# Shaping a minibinder against a DUF6438 protein

The target is a DUF6438 domain-containing protein from Flavobacteriales: MPAFYKKTMCFGPCPAFTFEVTPTGAATLSIVRPLRESPLSELPPGAYQAQMTDVSAWNARINTAAEQVHYASLDSLYDNPRVTDLPAVITEWNGKSVTNRYNGPDLTTLYAAFDEAMSALNWRSIETK

The starting design is a 93-residue minibinder: MEELRKELREIVKHIEENPGSGPGLEIGDKVYAFKLDKDGNLYMAVFEKEDFKNAASINAAMEKAINYSEESIKNAEDGVDKALEFVLEVESQ

A model of the two together, with the target as the first chain:
């Protein structure tokens, strides 16, 4: 299952990154701001790649979390432009994209499942000079 | 009032969860900025929107702040109350 999980920048030290997975389990992680309070906190900003070995188990784990938060029924955007410099958490799962920046539902169960998958992968830097 | 308090509650929640971050609130041509340190000190400032956008850093923007306040808070709701008082005082002028 293709997936997308991103945290945008805030004004401050918030983590900022983009995590993507293709249907075959090829994964990329682009880090803009260090993932503080994460097993991946030692990874410097940059681009990384990994291969997921058990795509079926990962699909099942994310799908269970998505069902728990009723992901399919959510709005695509939770935002308030009057409030500035908050990061957005952007997910895409099963063809549905949700941008959660302000007054959105509690998606911590889903985000934790993505965080768990990210932390379990063996990331290798892909920048070449 | 209800909308403003709700917005400030979300801001205070964010700065509690992310010490050192500085989200803001746009009202008309002004931007209110809020920051919480790890010791529970709430920093509040208001700027002309153009001054804030053009500043190289929050410290540089402080030279042009319309108003500034620094308050110790007991908890999130106390922070919301103090942030609301700050905004309303400026907006009443």
């Amino acid at each position: 299952m293709p997936a997308f999980y991103k945290k945008t920048m805030c004004f401050g030290p918030c983590p900022a990154f983009t995590f993507e997975v293709t249907p075959t389990g090829a994964a990329t992680l682009s880090i803009v701001r260090p993932l503080r309070e994460s097993p991946l906190s030692e990874l410097p900003p940059g681009a990384y790649q990994a291969q997921m070995t058990d795509v079926s188990a990962w699909n099942a784990r994310i799908n269970t979390a998505a069902e728990q938060v009723h992901y399919a029924s959510l709005d695509s955007l939770y935002d308030n432009p009057r409030v500035t410099d908050l990061p957005a958490v952007i997910t895409e799962w099963n063809g549905k994209s949700v941008t959660n920046r302000y007054n959105g539902p509690d998606l911590t169960t889903l985000y934790a499942a993505f965080d768990e998958a990210m932390s379990a992968l063996n990331w290798r830097s892909i920048e070449t000079k | 009032m209800e909308e403003l308090r709700k917005e400030l509650r979300e801001i205070v929640k964010h700065i509690e969860e992310n010490p050192g971050s500085g989200p803001g609130l746009e009202i008309g041509d002004k931007v209110y900025a809020f920051k919480l340190d790890k010791d529970g000190n709430l920093y509040m400032a208001v700027f002309e929107k153009e001054d804030f956008k053009n500043a190289a850093s929050i410290n540089a923007a402080m030279e042009k702040a319309i108003n500034y306040s620094e308050e110790s808070i007991k908890n999130a709701e106390d922070g919301v109350d103090k942030a609301l008082e700050f905004v309303l005082e400026v907006e009443s002028q």

The site is made of target loops, chiefly Cys10 to Cys14, Asn80 to Pro87, and Tyr102 with Asn103. The binder meets them mainly with its first helix, the following loop and its first strand, which pairs with the target's backbone at Arg82 and Thr84.

All structures and outcomes here come from computation, and none has been measured. Each trial mutates the template, the best binder so far, and is compared with it.

## 1. Glu7 and Asn18

What happens with glutamate 7 to arginine in the first helix and asparagine 18 to aspartate in the loop? The pair is predicted to bind far worse, with no reliable placement on the target. In the template, Glu7 forms a salt bridge with target Arg82, hydrogen-bonds to Asn80 and packs against Val83, while Asn18 rests on target Cys14. Arginine facing arginine could repel, but either mutation may be responsible.

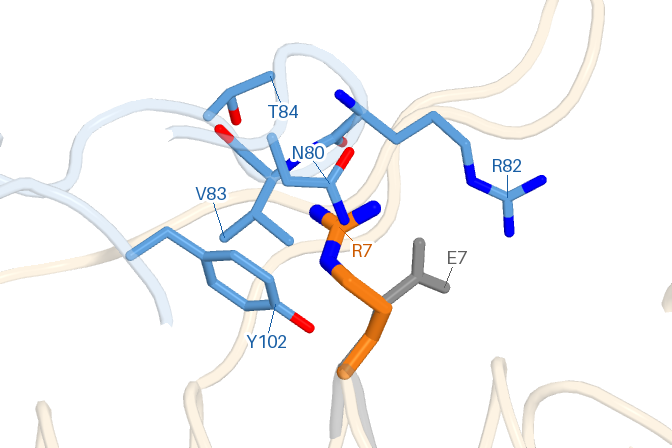
Glutamate 7 to arginine, overlaid on the template's pose near target Asn80, Arg82 and Val83, with the old side chain gray, the new one orange and target residues blue. The close-ups each come from a single predicted structure, whose polar contacts are dashed; some don't hold up in repeat predictions, and the text doesn't count them.

## 2. Ser21 and Gly24

How about serine 21 to tyrosine in the loop, with glycine 24 to serine in the strand? Predicted affinity decreases sharply, and the binder's position becomes uncertain. Ser21 only grazes target Cys10 to Pro13, whereas Gly24 makes backbone hydrogen bonds with target Thr84. Added bulk at either place might crowd the target.

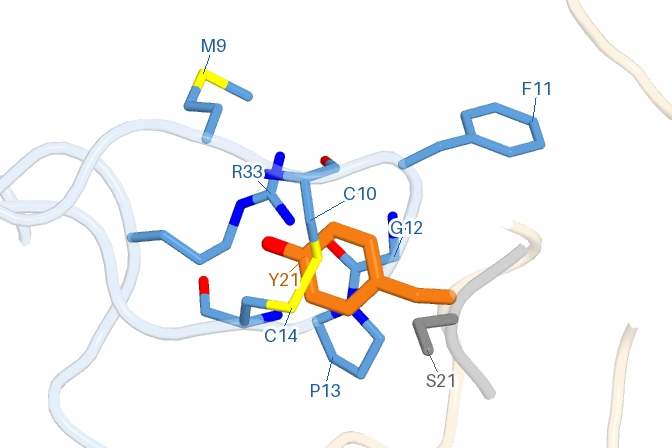
Serine 21 to tyrosine, overlaid on the template's pose beside target Cys10 to Cys14.

## 3. Pro23 and Glu26

What do proline 23 to alanine and glutamate 26 to isoleucine, both in the strand, achieve? They are expected to help, and this design becomes the template. Ala23 largely gives up proline's packing on target Leu86. Ile26 keeps the backbone bond to target Arg82 and packs on that residue as well as Thr84, while binder Lys6 gains contact with target Asn103. Branched isoleucine suits strands and may offer a better packing surface, though its contribution is not isolated.

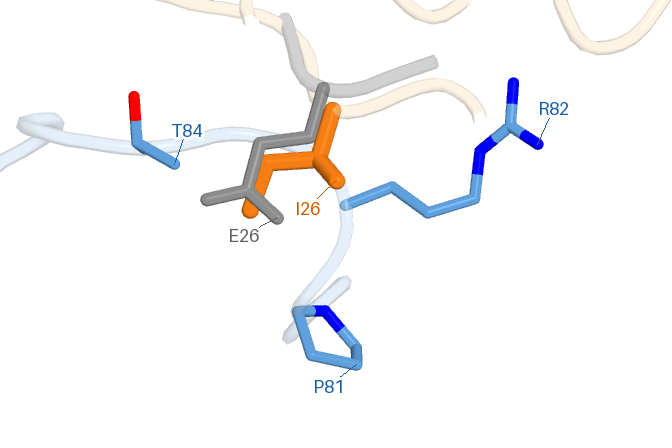
Glutamate 26 to isoleucine, with target Pro81, Arg82 and Thr84.

## 4. Ser21 and Leu25

Where does serine 21 to isoleucine lead when joined by leucine 25 to serine in the strand? The calculation strongly disfavors it and finds no convincing bound arrangement. Leu25 packs on target Arg82, a contact that small, polar serine would struggle to reproduce. Isoleucine could also crowd the target's Cys10 to Pro13 stretch, which Ser21 just brushes.

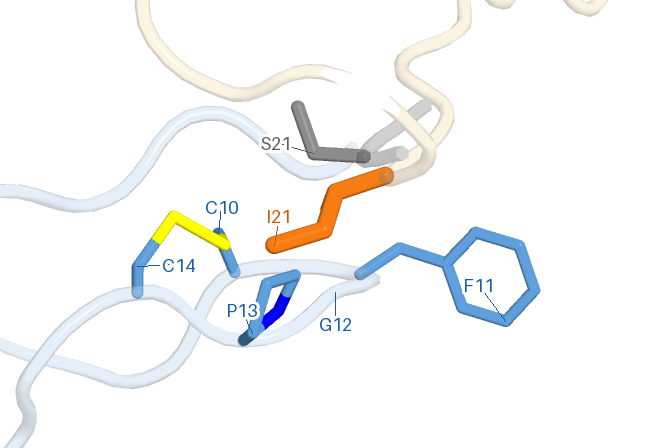
Serine 21 to isoleucine, overlaid on the template's pose beside target Cys10 to Cys14.

## 5. Glu10

What does glutamate 10 to valine do alone in the first helix? Predicted affinity increases, and the mutation is carried forward. Both side chains pack on target Tyr102, and binder Lys6 actually loses a hydrogen bond and packing with target Asn103. The gain therefore comes without new contacts, perhaps because a nonpolar side chain suits the aromatic ring better than a charged one.

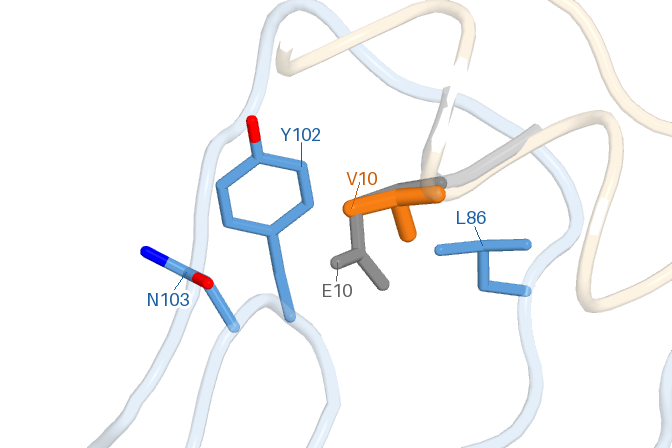
Glutamate 10 to valine, with target Leu86, Tyr102 and Asn103.

## 6. Glu7 and Pro19

Does glutamate 7 to arginine fare differently beside proline 19 to glutamate in the loop? This pair too is predicted to bind much worse, without a dependable pose. Pro19 hardly reaches target Pro13, though its ring may stiffen the binder's loop. Arg7 is shared with trial 1, which strengthens the suspicion of repulsion from target Arg82 without proving it.

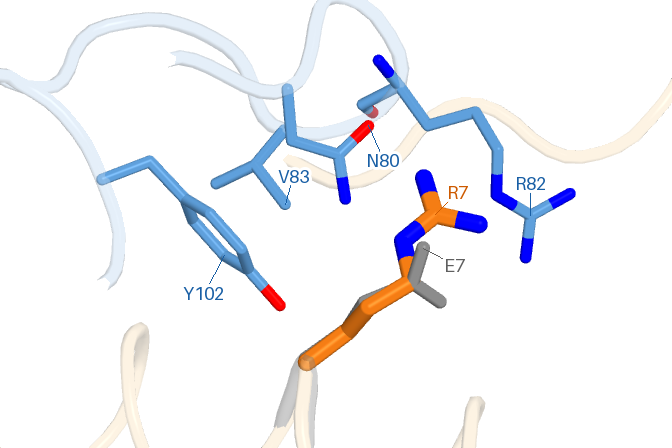
Glutamate 7 to arginine, overlaid on the template's pose near target Asn80, Arg82 and Val83.

## 7. Gly22 and Phe52

What follows from glycine 22 to lysine in the loop and phenylalanine 52 to tyrosine in the second helix? The calculation favors them, and both enter the template. Lys22 retains the backbone bond to target Phe11 and adds packing against it. Phe52 had no lasting contact, but tyrosine brings a hydroxyl and hydrogen-bonds to target Asp85. Either addition could explain the gain.

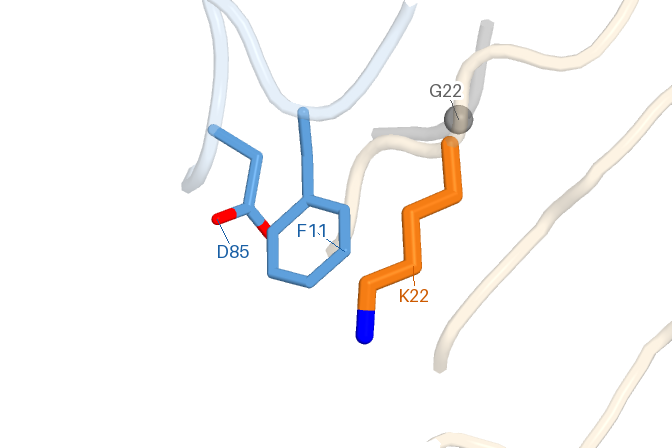
Glycine 22 to lysine, with target Phe11 and Asp85.

## 8. Lys22

What if the charge is reversed, with lysine 22 to glutamate? Predicted affinity is about unchanged, so Lys22 stays. Glutamate makes the same backbone bond and also packs on target Phe11, suggesting that the sign of the charge matters little here.

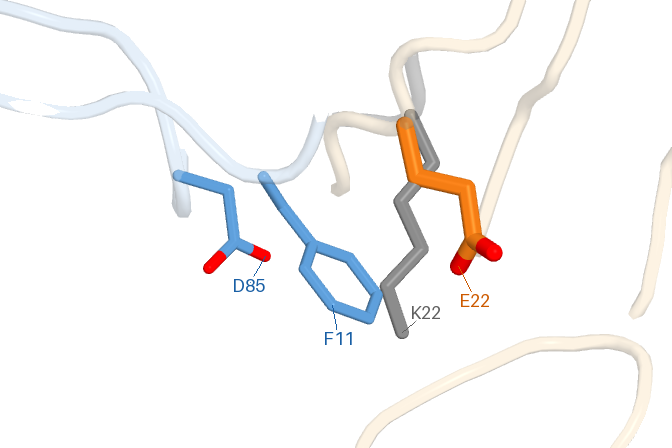
Lysine 22 to glutamate, with target Phe11 and Asp85.

## 9. Lys6 and Glu7

How does the first helix take lysine 6 to leucine and glutamate 7 to glutamine? The pair is expected to make little difference and is not kept. Leu6 packs on target Asn103, which lysine only skimmed. Gln7 still packs on target Val83 but loses the Arg82 salt bridge and the Asn80 hydrogen bond. Either those bonds are dispensable when a similar polar side chain remains, or leucine compensates.

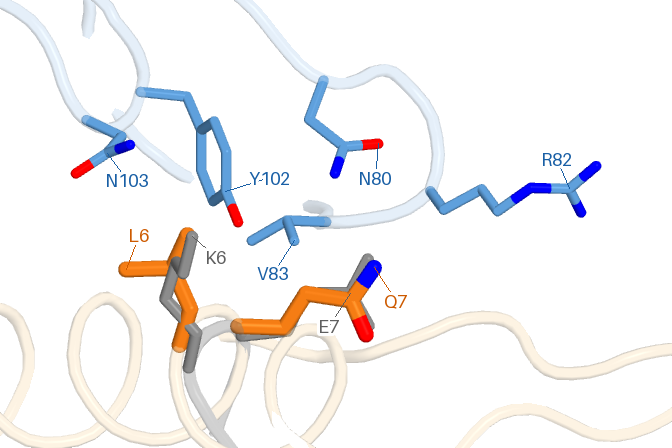
Glutamate 7 to glutamine and lysine 6 to leucine, with target Asn80, Arg82, Val83, Tyr102 and Asn103.

## 10. Lys6 and Ala23

And lysine 6 to aspartate, with alanine 23 to arginine? These are expected to hurt considerably. Asp6 remains at the fringe, near target Tyr102. Arg23 packs on target Asp85 and Leu86, but binder His14 and Asn18 lose their contacts with target Cys10 and Cys14, respectively. The long arginine may push the surfaces apart, although aspartate could also contribute.

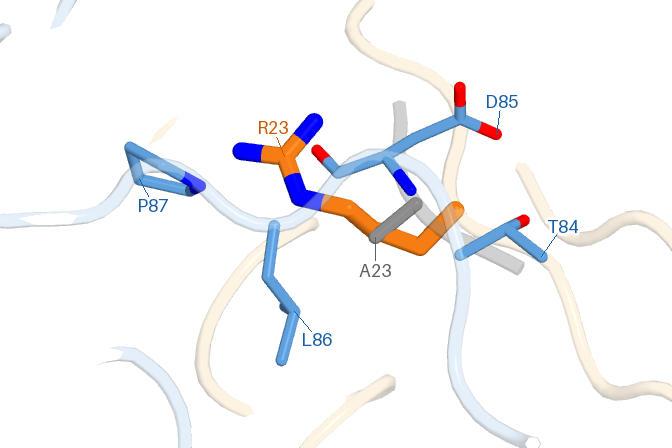
Alanine 23 to arginine, with target Thr84 to Pro87.

## 11. Val10 and Glu17

What comes of valine 10 to lysine and glutamate 17 to tyrosine, both in the first helix? The design is predicted to bind worse. Lys10 packs on target Leu86 as well as Tyr102, and Tyr17 hydrogen-bonds to target Glu37 where glutamate had no persistent partner. These added contacts do not explain the decline, but a cost for charge at position 10 would agree with trial 5.

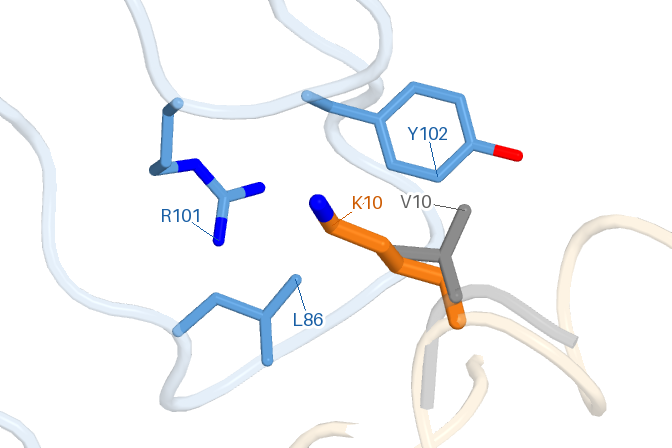
Valine 10 to lysine, with target Leu86, Arg101 and Tyr102.

## 12. Gly24 and Leu25

How does the strand respond to glycine 24 to threonine and leucine 25 to glutamate? Predicted affinity decreases steeply, and no trustworthy pose emerges. Threonine adds a branch where Gly24 bonds to target Thr84, and glutamate replaces the leucine lying against target Arg82. Opposite charges might seem a good match, but this pairing may depend more on close, nonpolar fit.

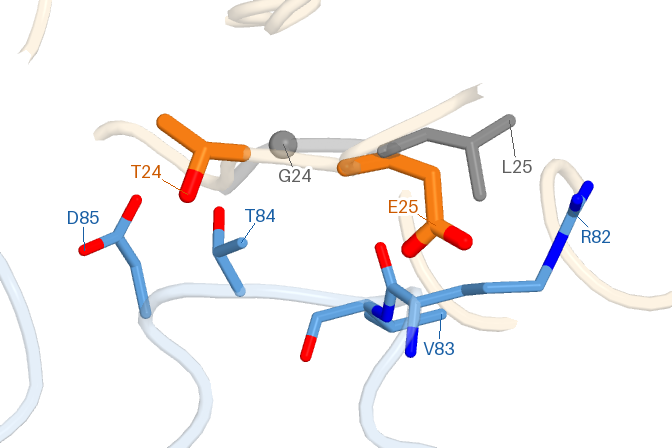
Glycine 24 to threonine and leucine 25 to glutamate, overlaid on the template's pose along target Arg82 to Asp85.

## 13. Glu7

What is the effect of glutamate 7 to leucine alone? It is strongly disfavored by the calculation. Leucine packs on target Tyr102, abandoning Asn80, Arg82 and Val83, and an extra backbone bond from binder Ile26 to target Arg82 does not make up for it. Since glutamine was tolerated in trial 9, this position appears to need polarity more than charge itself.

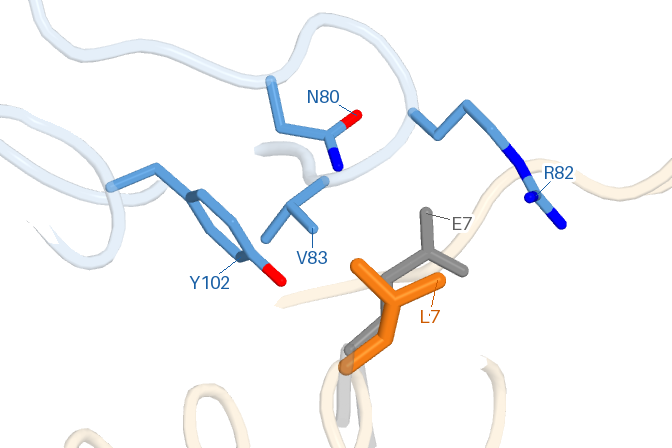
Glutamate 7 to leucine, with target Asn80, Arg82, Val83 and Tyr102.

## 14. Leu25

What about leucine 25 to tryptophan on its own? The variant is predicted to bind far worse. Tryptophan still packs on target Arg82, but binder Glu7 loses its contact with target Val83. The large ring probably disturbs the fit nearby, so nonpolar character alone seems insufficient.

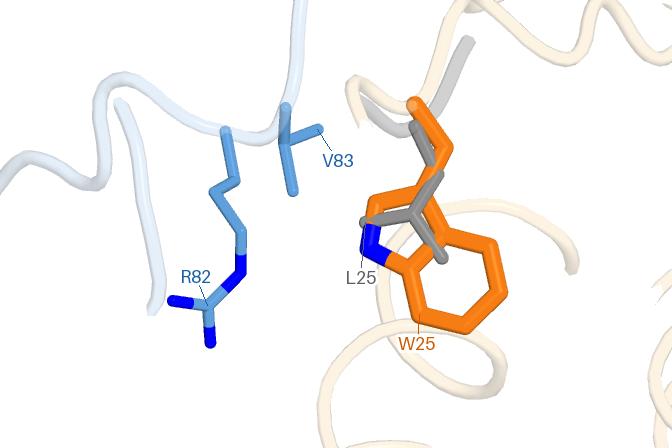
Leucine 25 to tryptophan, with target Arg82 and Val83.

## 15. Glu7 and Ile11

What happens when two helix side chains shorten, glutamate 7 to aspartate and isoleucine 11 to valine? The pair is expected to hurt. Asp7 keeps all of glutamate's contacts and adds a hydrogen bond to target Tyr102, while Val11 scarcely reaches target Val83, where isoleucine packed. That lost packing is a plausible cause, though neither mutation is tested alone.

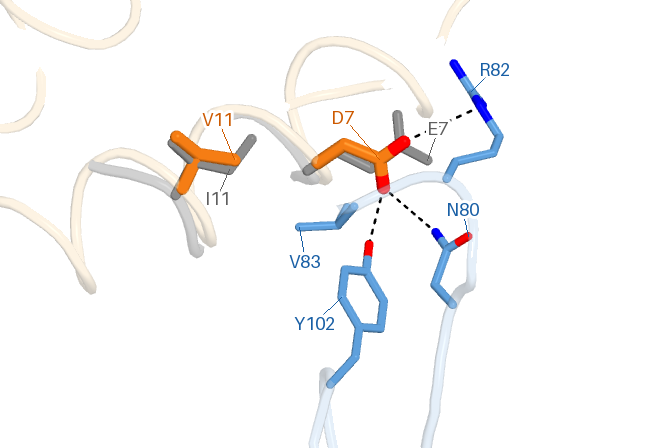
Glutamate 7 to aspartate and isoleucine 11 to valine, with target Asn80, Arg82, Val83 and Tyr102.

## 16. Glu17 and Lys22

How do glutamate 17 to serine and lysine 22 to alanine fare? Predicted affinity stays about level, and the template stands. Neither residue at 17 holds a lasting contact. Ala22 keeps the backbone bond to target Phe11 but loses the packing, while binder Ile58 moves into contact with that residue. A long side chain at 22 thus looks optional.

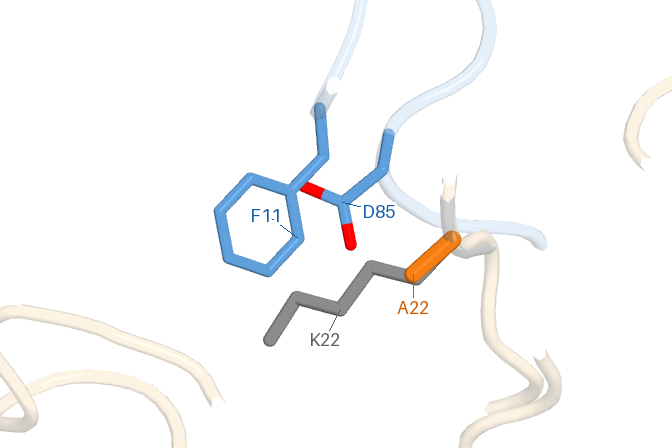
Lysine 22 to alanine, with target Phe11 and Asp85.

## 17. Glu7 and Gly24

What results from glutamate 7 to tryptophan with glycine 24 to leucine? The calculation disfavors them by a wide margin. Trp7 packs on target Arg82 but loses the polar bonds and the Val83 contact. Leu24 retains part of the backbone bonding to target Thr84 and packs on Asp85, which loses its hydrogen bond from binder Tyr52. Both mutations seem to trade specific bonds for bulk.

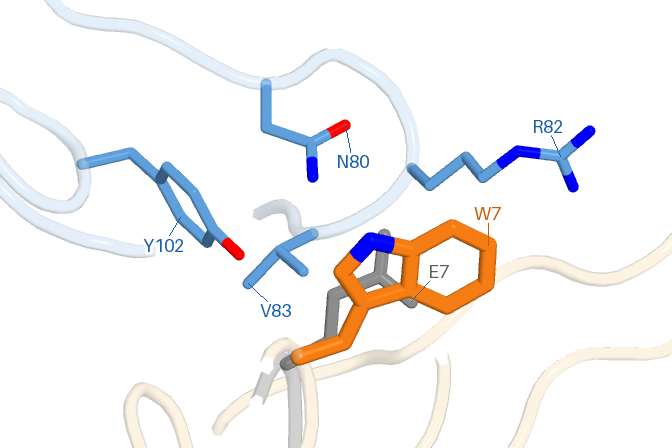
Glutamate 7 to tryptophan, with target Asn80, Arg82, Val83 and Tyr102.

## 18. Gly20 and Leu25

What of glycine 20 to leucine in the loop, with leucine 25 to glutamate? The pair is expected to hurt greatly and leaves the pose unresolved. Gly20 lightly touches target Phe11 and Pro13 and may let the loop turn. Glu25, as in trial 12, replaces the leucine packed on target Arg82, making it a suspect, though it is never tested alone.

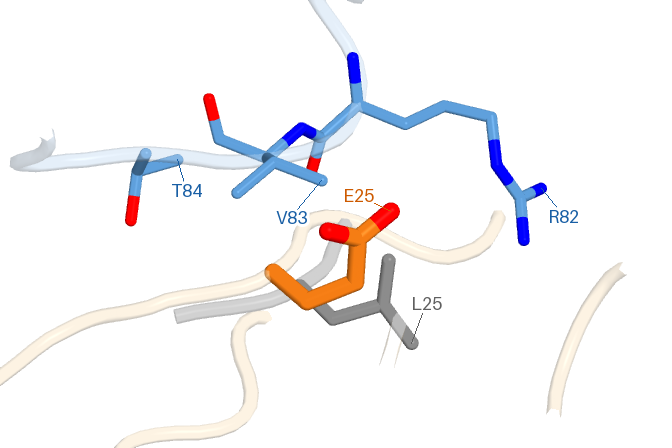
Leucine 25 to glutamate, overlaid on the template's pose near target Arg82, Val83 and Thr84.

## What this target wants

The best design comes from trial 7 and carries Val10, Lys22, Ala23, Ile26 and Tyr52. It is predicted to bind far better than the start, with a confidently modelled interface.

Its sequence is: MEELRKELRVIVKHIEENPGSKAGLIIGDKVYAFKLDKDGNLYMAVFEKEDYKNAASINAAMEKAINYSEESIKNAEDGVDKALEFVLEVESQ

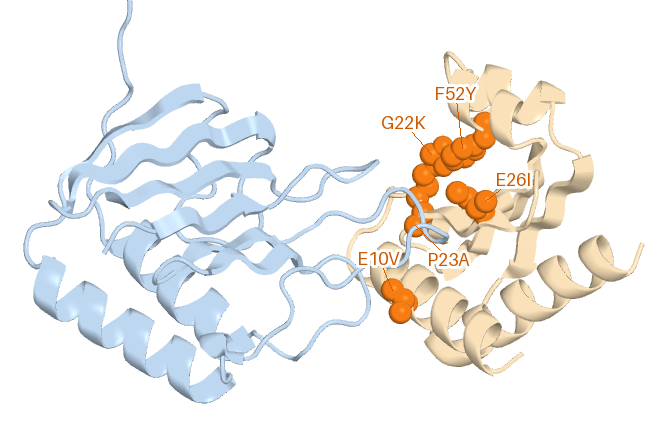
The final complex, with the target pale blue, the binder pale orange and side chains that differ from the start as orange spheres.

In the binder's first helix, the predictions favor a polar residue at 7, preferably glutamate facing target Arg82 and Asn80. They favor nonpolar Val10 against target Tyr102 and appear to prefer Ile11 against target Val83. Binder His14 and Asn18 extend the interface, with His14 on target Cys10, Leu86 and Pro87, and Asn18 on target Cys14.

Along the strand, they favor small Ala23, Gly24 bonded to target Thr84, and medium-sized nonpolar Leu25 and Ile26 against target Arg82. Binder position 22 tolerates varied side chains while keeping its backbone bond to target Phe11, and Tyr52 offers a hydroxyl to target Asp85.

The clearest things to avoid in the binder are leucine at 7 and tryptophan at 25. Arginine or tryptophan at 7, polar residues at 25, and added bulk at 20, 21, 23 or 24 also accompany large predicted losses, though only in paired mutations. Overall, the predictions favor preserving backbone pairing and close fit over simply adding contacts.